Q: The target is the Staphylococcus transcriptional regulator SarA/SarZ/Rot-like helix-turn-helix domain-containing protein.

Its sequence is: MQSPMTQTSESIFYYELHRKQLLNQVKKHYDLKLNDLLFLKHLLACDSTCIPLYQVKRNLTFSLMEVHKSLTTLTDQRIIGKKRSNEDERKVFITLTEEQIEKIKQLLNEFEVLQQNVLQGMN

The starting minibinder is: SLAFAIAFQVLLSLDFQLLQQRVIREGRRARRDPGGQADFERAQRELARFVRERTAELERQAAQ

In silico complex, binder last:
């Protein structure tokens, strides 16, 4: 049996290789990054069609730059919508139509399949 | 091995990563505010429960 340190190092190496492969496939198929998928997964968990941006900032450990990058990417691709409060332009809300919610669910399901396929290639 | 594949599938899942982010966030808050300890412990329990339940599910699927 190899030492625990050697086994741990090999496991970390295989984890990082497969993580990189997965992220490359996500970028190739969807033109998205992992943070964008985490952003979307969080939005579905809110179970709402109108989510204040401050809630996303509070609940994800993303930097402000990362939150805004994902917001911009997802809005530009029309995967989500956004609006500003009439009363306070600093208040941004993420909006989701029924069609957008279903497409997000489909995208996240496809990610699960892609993840399984990448990991099955290890065997 | 099958054990590594199952572990990596759990660790790379979006649910795991969001729960891990919650644990990190709540741990930082609890360090600054003693009133946050209960939330931190709850987040840790939820992550542990997810890992246990998802691993068991994947093991059942592999046995079919």
């Amino acid at each position: 049996m190899q030492s625990p340190m050697t086994q741990t190092s090999e496991s970390i190496f295989y984890y990082e290789l497969h993580r990189k492969q997965l992220l490359n496939q996500v970028k190739k198929h969807y033109d998205l990054k992992l943070n964008d998928l985490l952003f979307l997964k969080h939005l579905l968990a809110c179970d709402s069609t109108c989510i204040p941006l401050y809630q996303v900032k509070r609940n994800l450990t993303f930097s402000l730059m990362e939150v805004h990058k994902s917001l911009t990417t997802l809005t530009d691709q029309r995967i989500i919508g956004k609006k500003r409060s009439n009363e306070d332009e600093r208040k941004v809300f993420i909006t989701l139509t029924e069609e957008q919610i279903e497409k997000i669910k489909q995208l996240l399901n496809e990610f699960e399949v892609l993840q399984q396929n990448v990991l099955q290639g290890m065997n | 091995s099958l054990a590594f594949a199952i572990a990596f599938q759990v660790l790379l899942s979006l649910d795991f990563q969001l729960l891990q982010q919650r644990v990190i966030r709540e741990g930082r808050r609890a360090r600054r505010d003693p009133g946050g300890q209960a939330d931190f412990e709850r987040a840790q329990r939820e992550l542990a429960r997810f890992v246990r339940e998802r691993t068991a599910e994947l093991e059942r699927q592999a046995a079919q």

A: Structures and binding changes alike are computed, not measured, with a model judging each predicted interface.

Q: Does p.Phe8Tyr make this a weaker binder?

A: No, predicted binding is about unchanged, so the starting design remains the reference, the best so far. In the binder's first helix, either ring lies against target Tyr14, Tyr15 and Met122. Tyrosine adds a hydrogen bond to the target's Ser11 backbone but loses Leu119, perhaps an even trade.

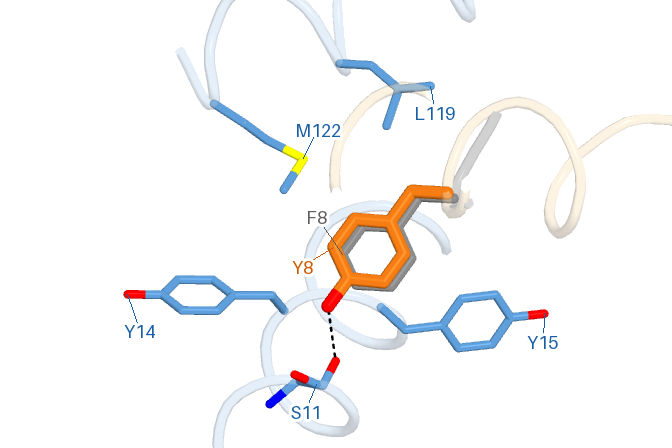
Here p.Phe8Tyr appears with the old side chain gray, the new one orange, and target residues including Ser11, Tyr14 and Leu119 blue. Only one of the repeated predictions is pictured each time, with dashes for its possible hydrogen bonds; the text follows the consensus of the predictions, so the two can differ.

Q: Will p.Leu12Ser let the binder engage the target more strongly?

A: Yes, far more strongly in the prediction, and this becomes the reference. Leucine rests against target Tyr15 and Arg19, whereas serine hydrogen-bonds to target Gln115. Binder Phe4 also gains target Tyr15, His18 and Leu119, while binder Phe8 leaves target Met122. The small polar residue may let the first helix settle more snugly.

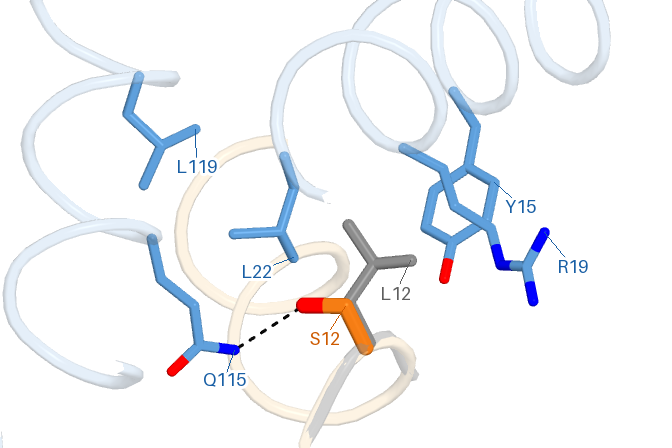
The substitution p.Leu12Ser is shown with target Tyr15, Arg19 and Gln115.

Q: On this new reference, should p.Phe8Tyr be considered a downgrade?

A: Yes, a large predicted downgrade. Binder Phe8 now nestles among target Tyr15, His18, Arg19, Leu22, Gln115, Val118 and Leu119, and tyrosine loses Arg19, Leu22 and Val118. Burying a hydroxyl is costly, which may explain why a previously tolerated substitution suits this setting poorly.

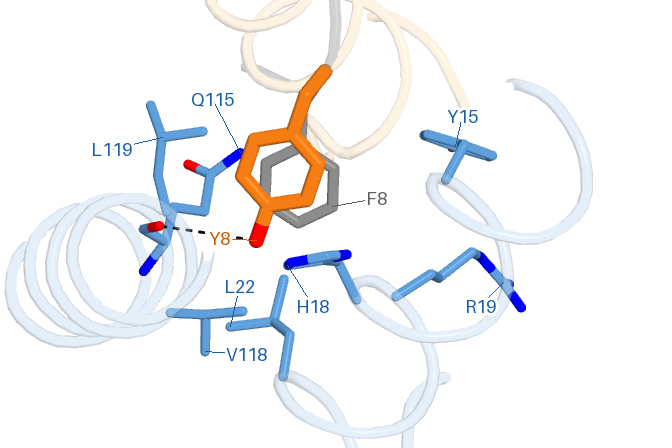
Target His18, Arg19, Leu22 and Val118 surround p.Phe8Tyr.

Q: Do p.Leu11Ala, p.Ser12His, p.Asp15Leu and p.Arg28Lys together weaken the binder?

A: Yes, it is predicted to be much weaker, and it cannot be placed reliably on the target. The substitutions remove the serine that bonds to target Gln115 and the aspartate that forms a salt bridge with target Lys41. Either loss could matter, but neither is isolated.

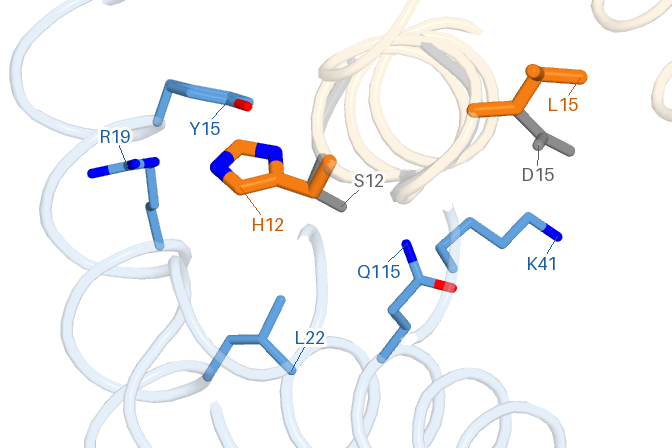
Laid onto the earlier design's pose, p.Ser12His and p.Asp15Leu appear with target Lys41 and Gln115.

Q: Will p.Thr55Val give a stronger hold on the target?

A: No, the modelled hold is about as strong, and the substitution is not kept. Position 55 lies in the binder's third helix, where neither side chain makes lasting contact with the target.

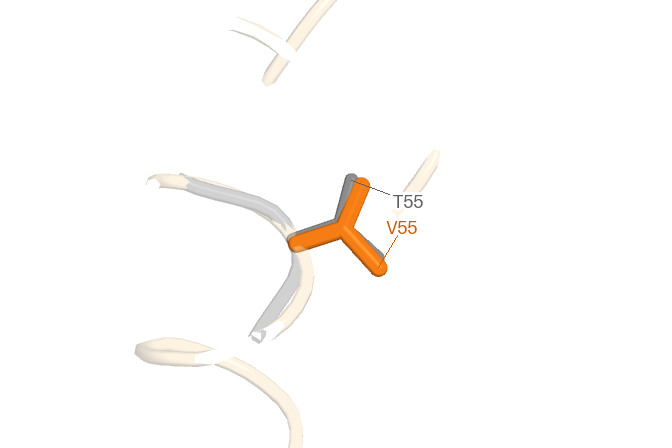
The substitution p.Thr55Val is shown with no target residue near enough to draw.

Q: Is p.Phe4Ala a downgrade from the reference?

A: Yes, a large one by prediction. Binder Phe4 covers target Tyr14, Tyr15, His18 and Leu119, while alanine reaches only Tyr14. A methyl group is probably too small for this largely aromatic surface, and new contacts from binder Gln21 to target Leu60 and Thr61 do not compensate.

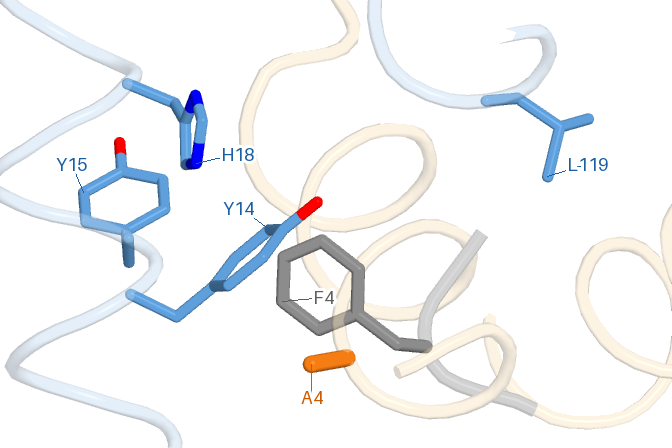
Target Tyr14, Tyr15, His18 and Leu119 frame p.Phe4Ala.

Q: Does combining p.Phe4His, p.Ala5Phe, p.Leu18Phe and p.Gln21Ser weaken binding?

A: Yes, computed binding is far weaker. Binder His4 hydrogen-bonds to target Ser11 but gives up Tyr15, His18 and Leu119. In the second helix, binder Phe18 trades target Leu38 for His42 and Ala45, and binder Ser21 loses glutamine's hydrogen bond to the target's Thr61 backbone. The cost may be spread over both helices.

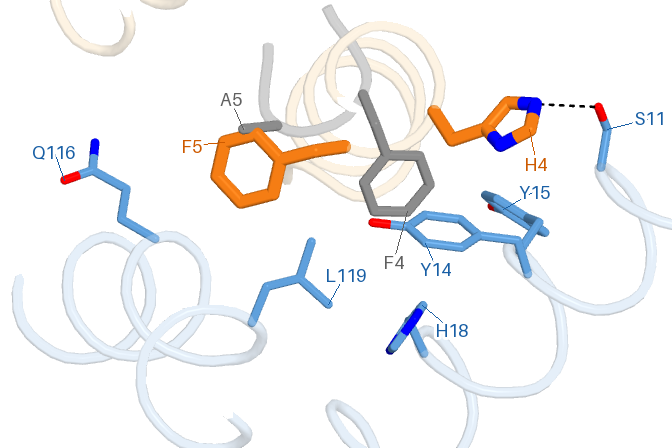
The substitutions p.Phe4His and p.Ala5Phe appear with target Ser11, Tyr14 and Leu119.

Q: Will p.Ser13Gln let the binder engage more strongly?

A: No, it is expected to engage far less strongly, with no dependable bound arrangement. Binder Ser13 only grazes target Gln115, so contacts do not explain this. It sits in the loop between the first two helices, where serine may help set the turn.

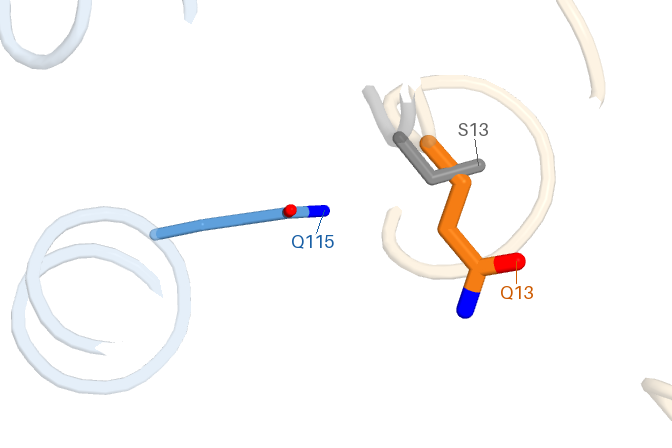
Target Gln115 is drawn beside p.Ser13Gln.

Q: Should the variant with p.Ala5Leu, p.Phe8Tyr, p.Leu14Ile and p.Arg25Asp count as a downgrade?

A: Yes, a steep predicted downgrade, and its placement is uncertain. Tyrosine at binder position 8 is already costly alone on this reference. The variant also alters binder Leu14, which fits against target Leu37, Leu38, Lys41 and Phe111, and binder Arg25, which hydrogen-bonds to the target's Asn59 backbone. Their separate effects are unknown.

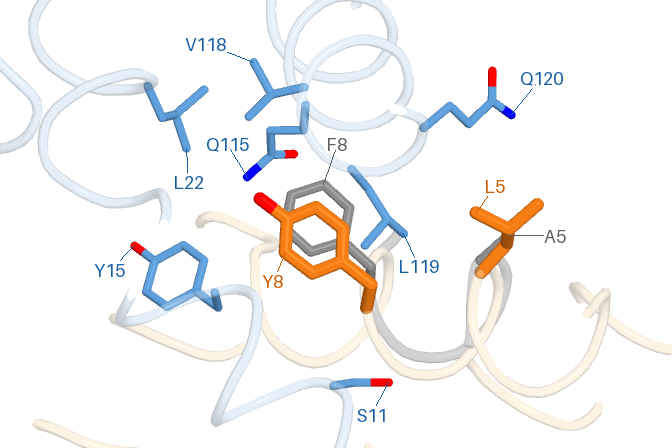
The substitutions p.Phe8Tyr and p.Ala5Leu appear with target Tyr15, Leu22 and Leu119.

Q: Do p.Phe4His, p.Gln9Leu, p.Leu11Tyr and p.Ser12Leu make a weaker binder?

A: Yes, much weaker in the model. Binder Leu12 returns to target Tyr15 and Arg19, giving up serine's hydrogen bond to Gln115. Binder His4 keeps only target Tyr14, and binder Tyr11 merely brushes target Tyr15. Reversing the earlier serine gain plausibly contributes.

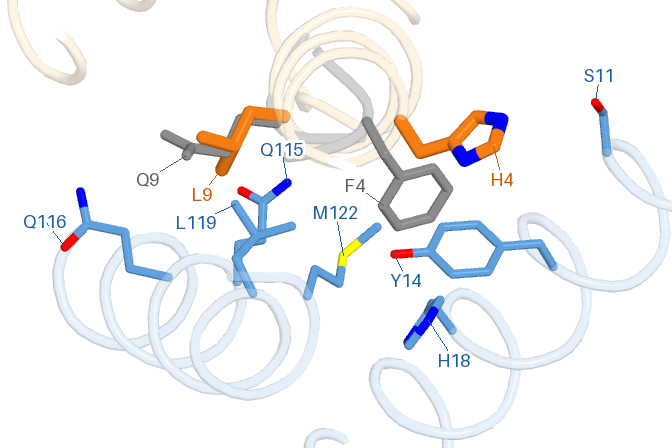
Target Tyr14, Gln115 and Leu119 accompany p.Phe4His and p.Gln9Leu.

Q: Will p.Phe8Gln strengthen engagement?

A: No, predicted engagement is far weaker, and no trustworthy complex emerges. Polar, flexible glutamine probably cannot replace a flat hydrophobic ring among target Tyr15, Leu22, Val118 and Leu119.

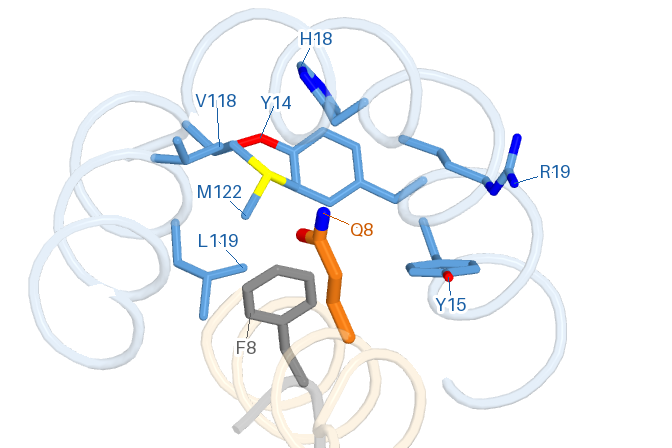
The substitution p.Phe8Gln is shown with target Tyr15, His18, Val118 and Leu119.

Q: Is the variant with p.Phe4Leu, p.Ala5Glu, p.Gln9Leu and p.Gln17His a downgrade?

A: No, it is a predicted upgrade, and all four substitutions enter the reference. Binder Leu9 loses glutamine's hydrogen bond to target Gln116 but lies along Gln115, Gln116 and Leu119, keeping its backbone bond to Gln115. Binder Leu4 meets target Ser11 and Tyr14, giving up Tyr15, His18 and Leu119. Binder Glu5 retains target Leu119, and binder His17 retains target Leu34 and Leu38. Broader packing at position 9 may help, but no single substitution can be credited.

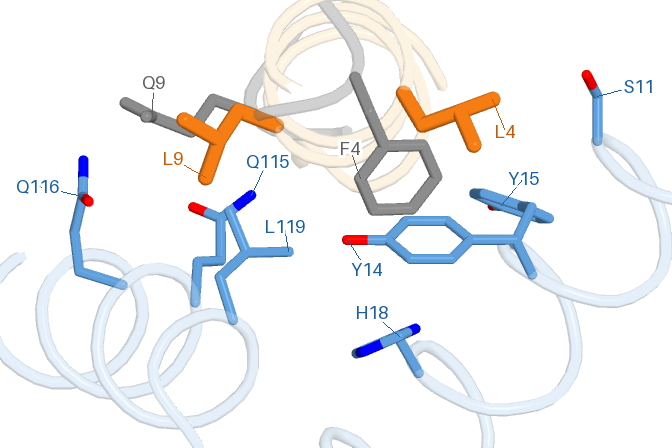
The substitutions p.Phe4Leu and p.Gln9Leu appear with target Ser11, Tyr14, Gln115, Gln116 and Leu119.

Q: Does adding p.Leu4Phe, p.Leu11Arg, p.Ser12Ala and p.His17Gln weaken this binder?

A: Yes, predicted binding falls sharply. Alanine lacks the hydroxyl that bonds to target Gln115, and binder Leu9 loses its backbone bond to that residue too. Binder Arg11 drops a backbone hydrogen bond to target Tyr15, and binder Gln17 loses target Leu34. These losses seem to outweigh binder Phe4's added contact with target Glu10.

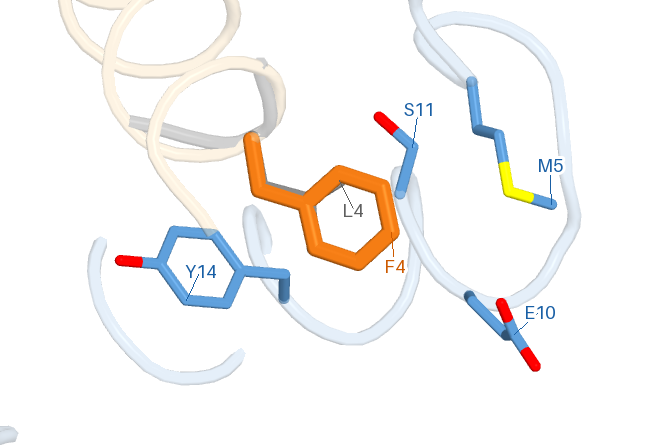
Target Met5, Glu10, Ser11 and Tyr14 are drawn around p.Leu4Phe.

Q: Will p.Ser12Tyr let the binder hold the target more strongly?

A: No, far less strongly by prediction, and the model cannot settle on how it sits. Tyrosine keeps a hydroxyl, but at the end of a bulky ring it probably cannot reproduce serine's bond to target Gln115.

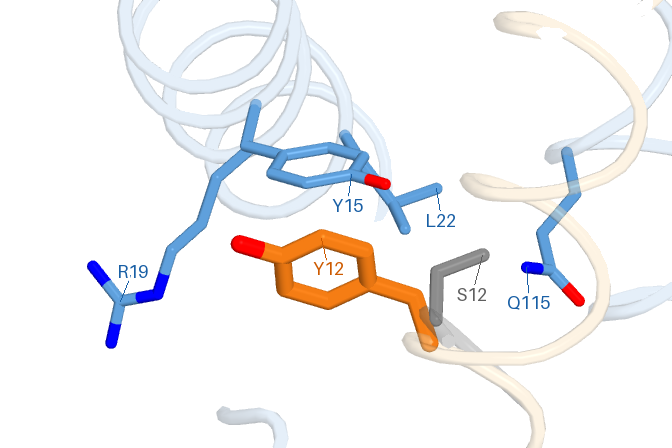
The substitution p.Ser12Tyr is shown with target Tyr15, Arg19, Leu22 and Gln115.

Q: Do p.Leu4Arg, p.Leu14Phe, p.Arg25Lys and p.Arg28Gln amount to a downgrade?

A: Yes, a large computed downgrade, with a geometry too uncertain to show new contacts. Phenylalanine might crowd the site that binder Leu14 fills by target Leu37, Leu38 and Phe111, and binder Arg4 introduces charge where leucine meets target Tyr14. Neither explanation is tested alone.

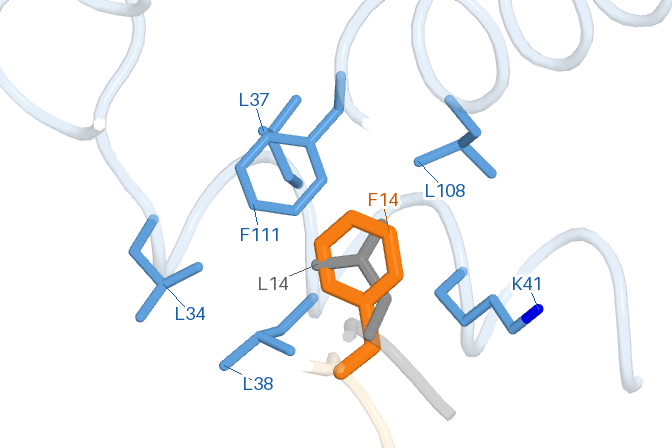
Target Leu37, Leu38, Lys41 and Phe111 surround p.Leu14Phe.

Q: Do p.Phe8Tyr, p.Ser12His, p.Leu14Met and p.Gln21Glu make the binder weaker?

A: Yes, it is expected to be far weaker, without a reliable fit to the target. The variant changes the binder's enclosed Phe8 and hydrogen-bonding Ser12, both sensitive to single substitutions. That could suffice, so it says little about methionine by target Phe111 or glutamate by target Thr61 and Phe62.

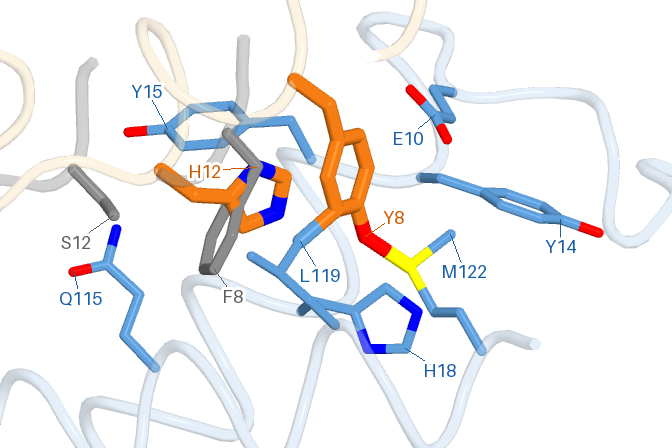
The substitutions p.Phe8Tyr and p.Ser12His appear with target Tyr15, His18 and Gln115.

Q: Will p.Leu18Ile let the binder engage more strongly?

A: No, less strongly in the prediction, so the reference stands. Both side chains touch target Leu38 and Lys41, but binder Gln21 loses target Phe62, and binder Arg25 no longer rests against target Asn59. Isoleucine branches nearer the backbone and may shift this part of the second helix.

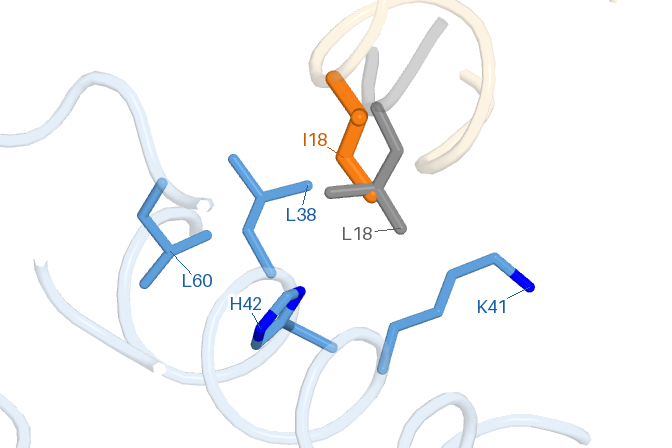
Target Leu38, Lys41, His42 and Leu60 frame p.Leu18Ile.

Q: Which design is best overall?

A: The one carrying p.Leu12Ser along with p.Phe4Leu, p.Ala5Glu, p.Gln9Leu and p.Gln17His. It is predicted to bind far better than the start, with a confidently modelled interface.

Its sequence is: SLALEIAFLVLSSLDFHLLQQRVIREGRRARRDPGGQADFERAQRELARFVRERTAELERQAAQ

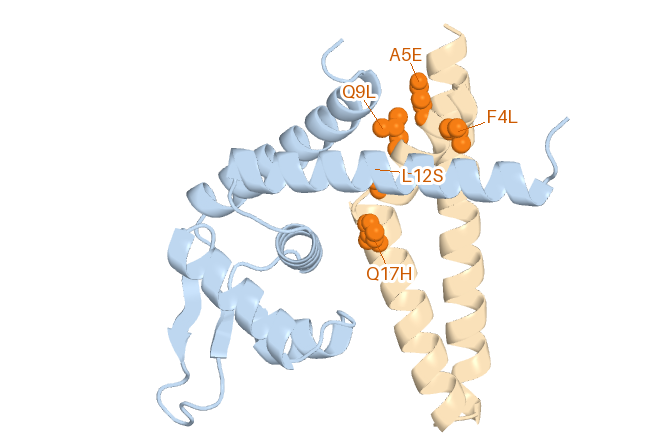
The whole final complex shows the target pale blue, the binder pale orange, and side chains that differ from the start as orange spheres.

Q: What does this target want from a binder?

A: In the binder's first helix, the predictions favor phenylalanine at position 8, among target Tyr15, Leu22 and Leu119, and a small hydrogen-bonding serine at 12, facing target Gln115. They favor a sizeable hydrophobic residue at 4, by target Tyr14. Leucines at 9 and 11 supply packing and backbone hydrogen bonds, though their support comes from combined substitutions.

In the second helix, they favor leucine over isoleucine at 18. The best design also keeps binder Leu14 on the target's Leu37, Leu38 and Phe111 patch, binder Asp15 paired with target Lys41, and binder Gln21 and Arg25 along the target's Asn59 to Phe62 stretch, although none of these is varied alone.

The predictions argue against tyrosine or glutamine at binder position 8 once Ser12 is present, bulk at 12, alanine at 4, and glutamine in place of the loop serine at 13.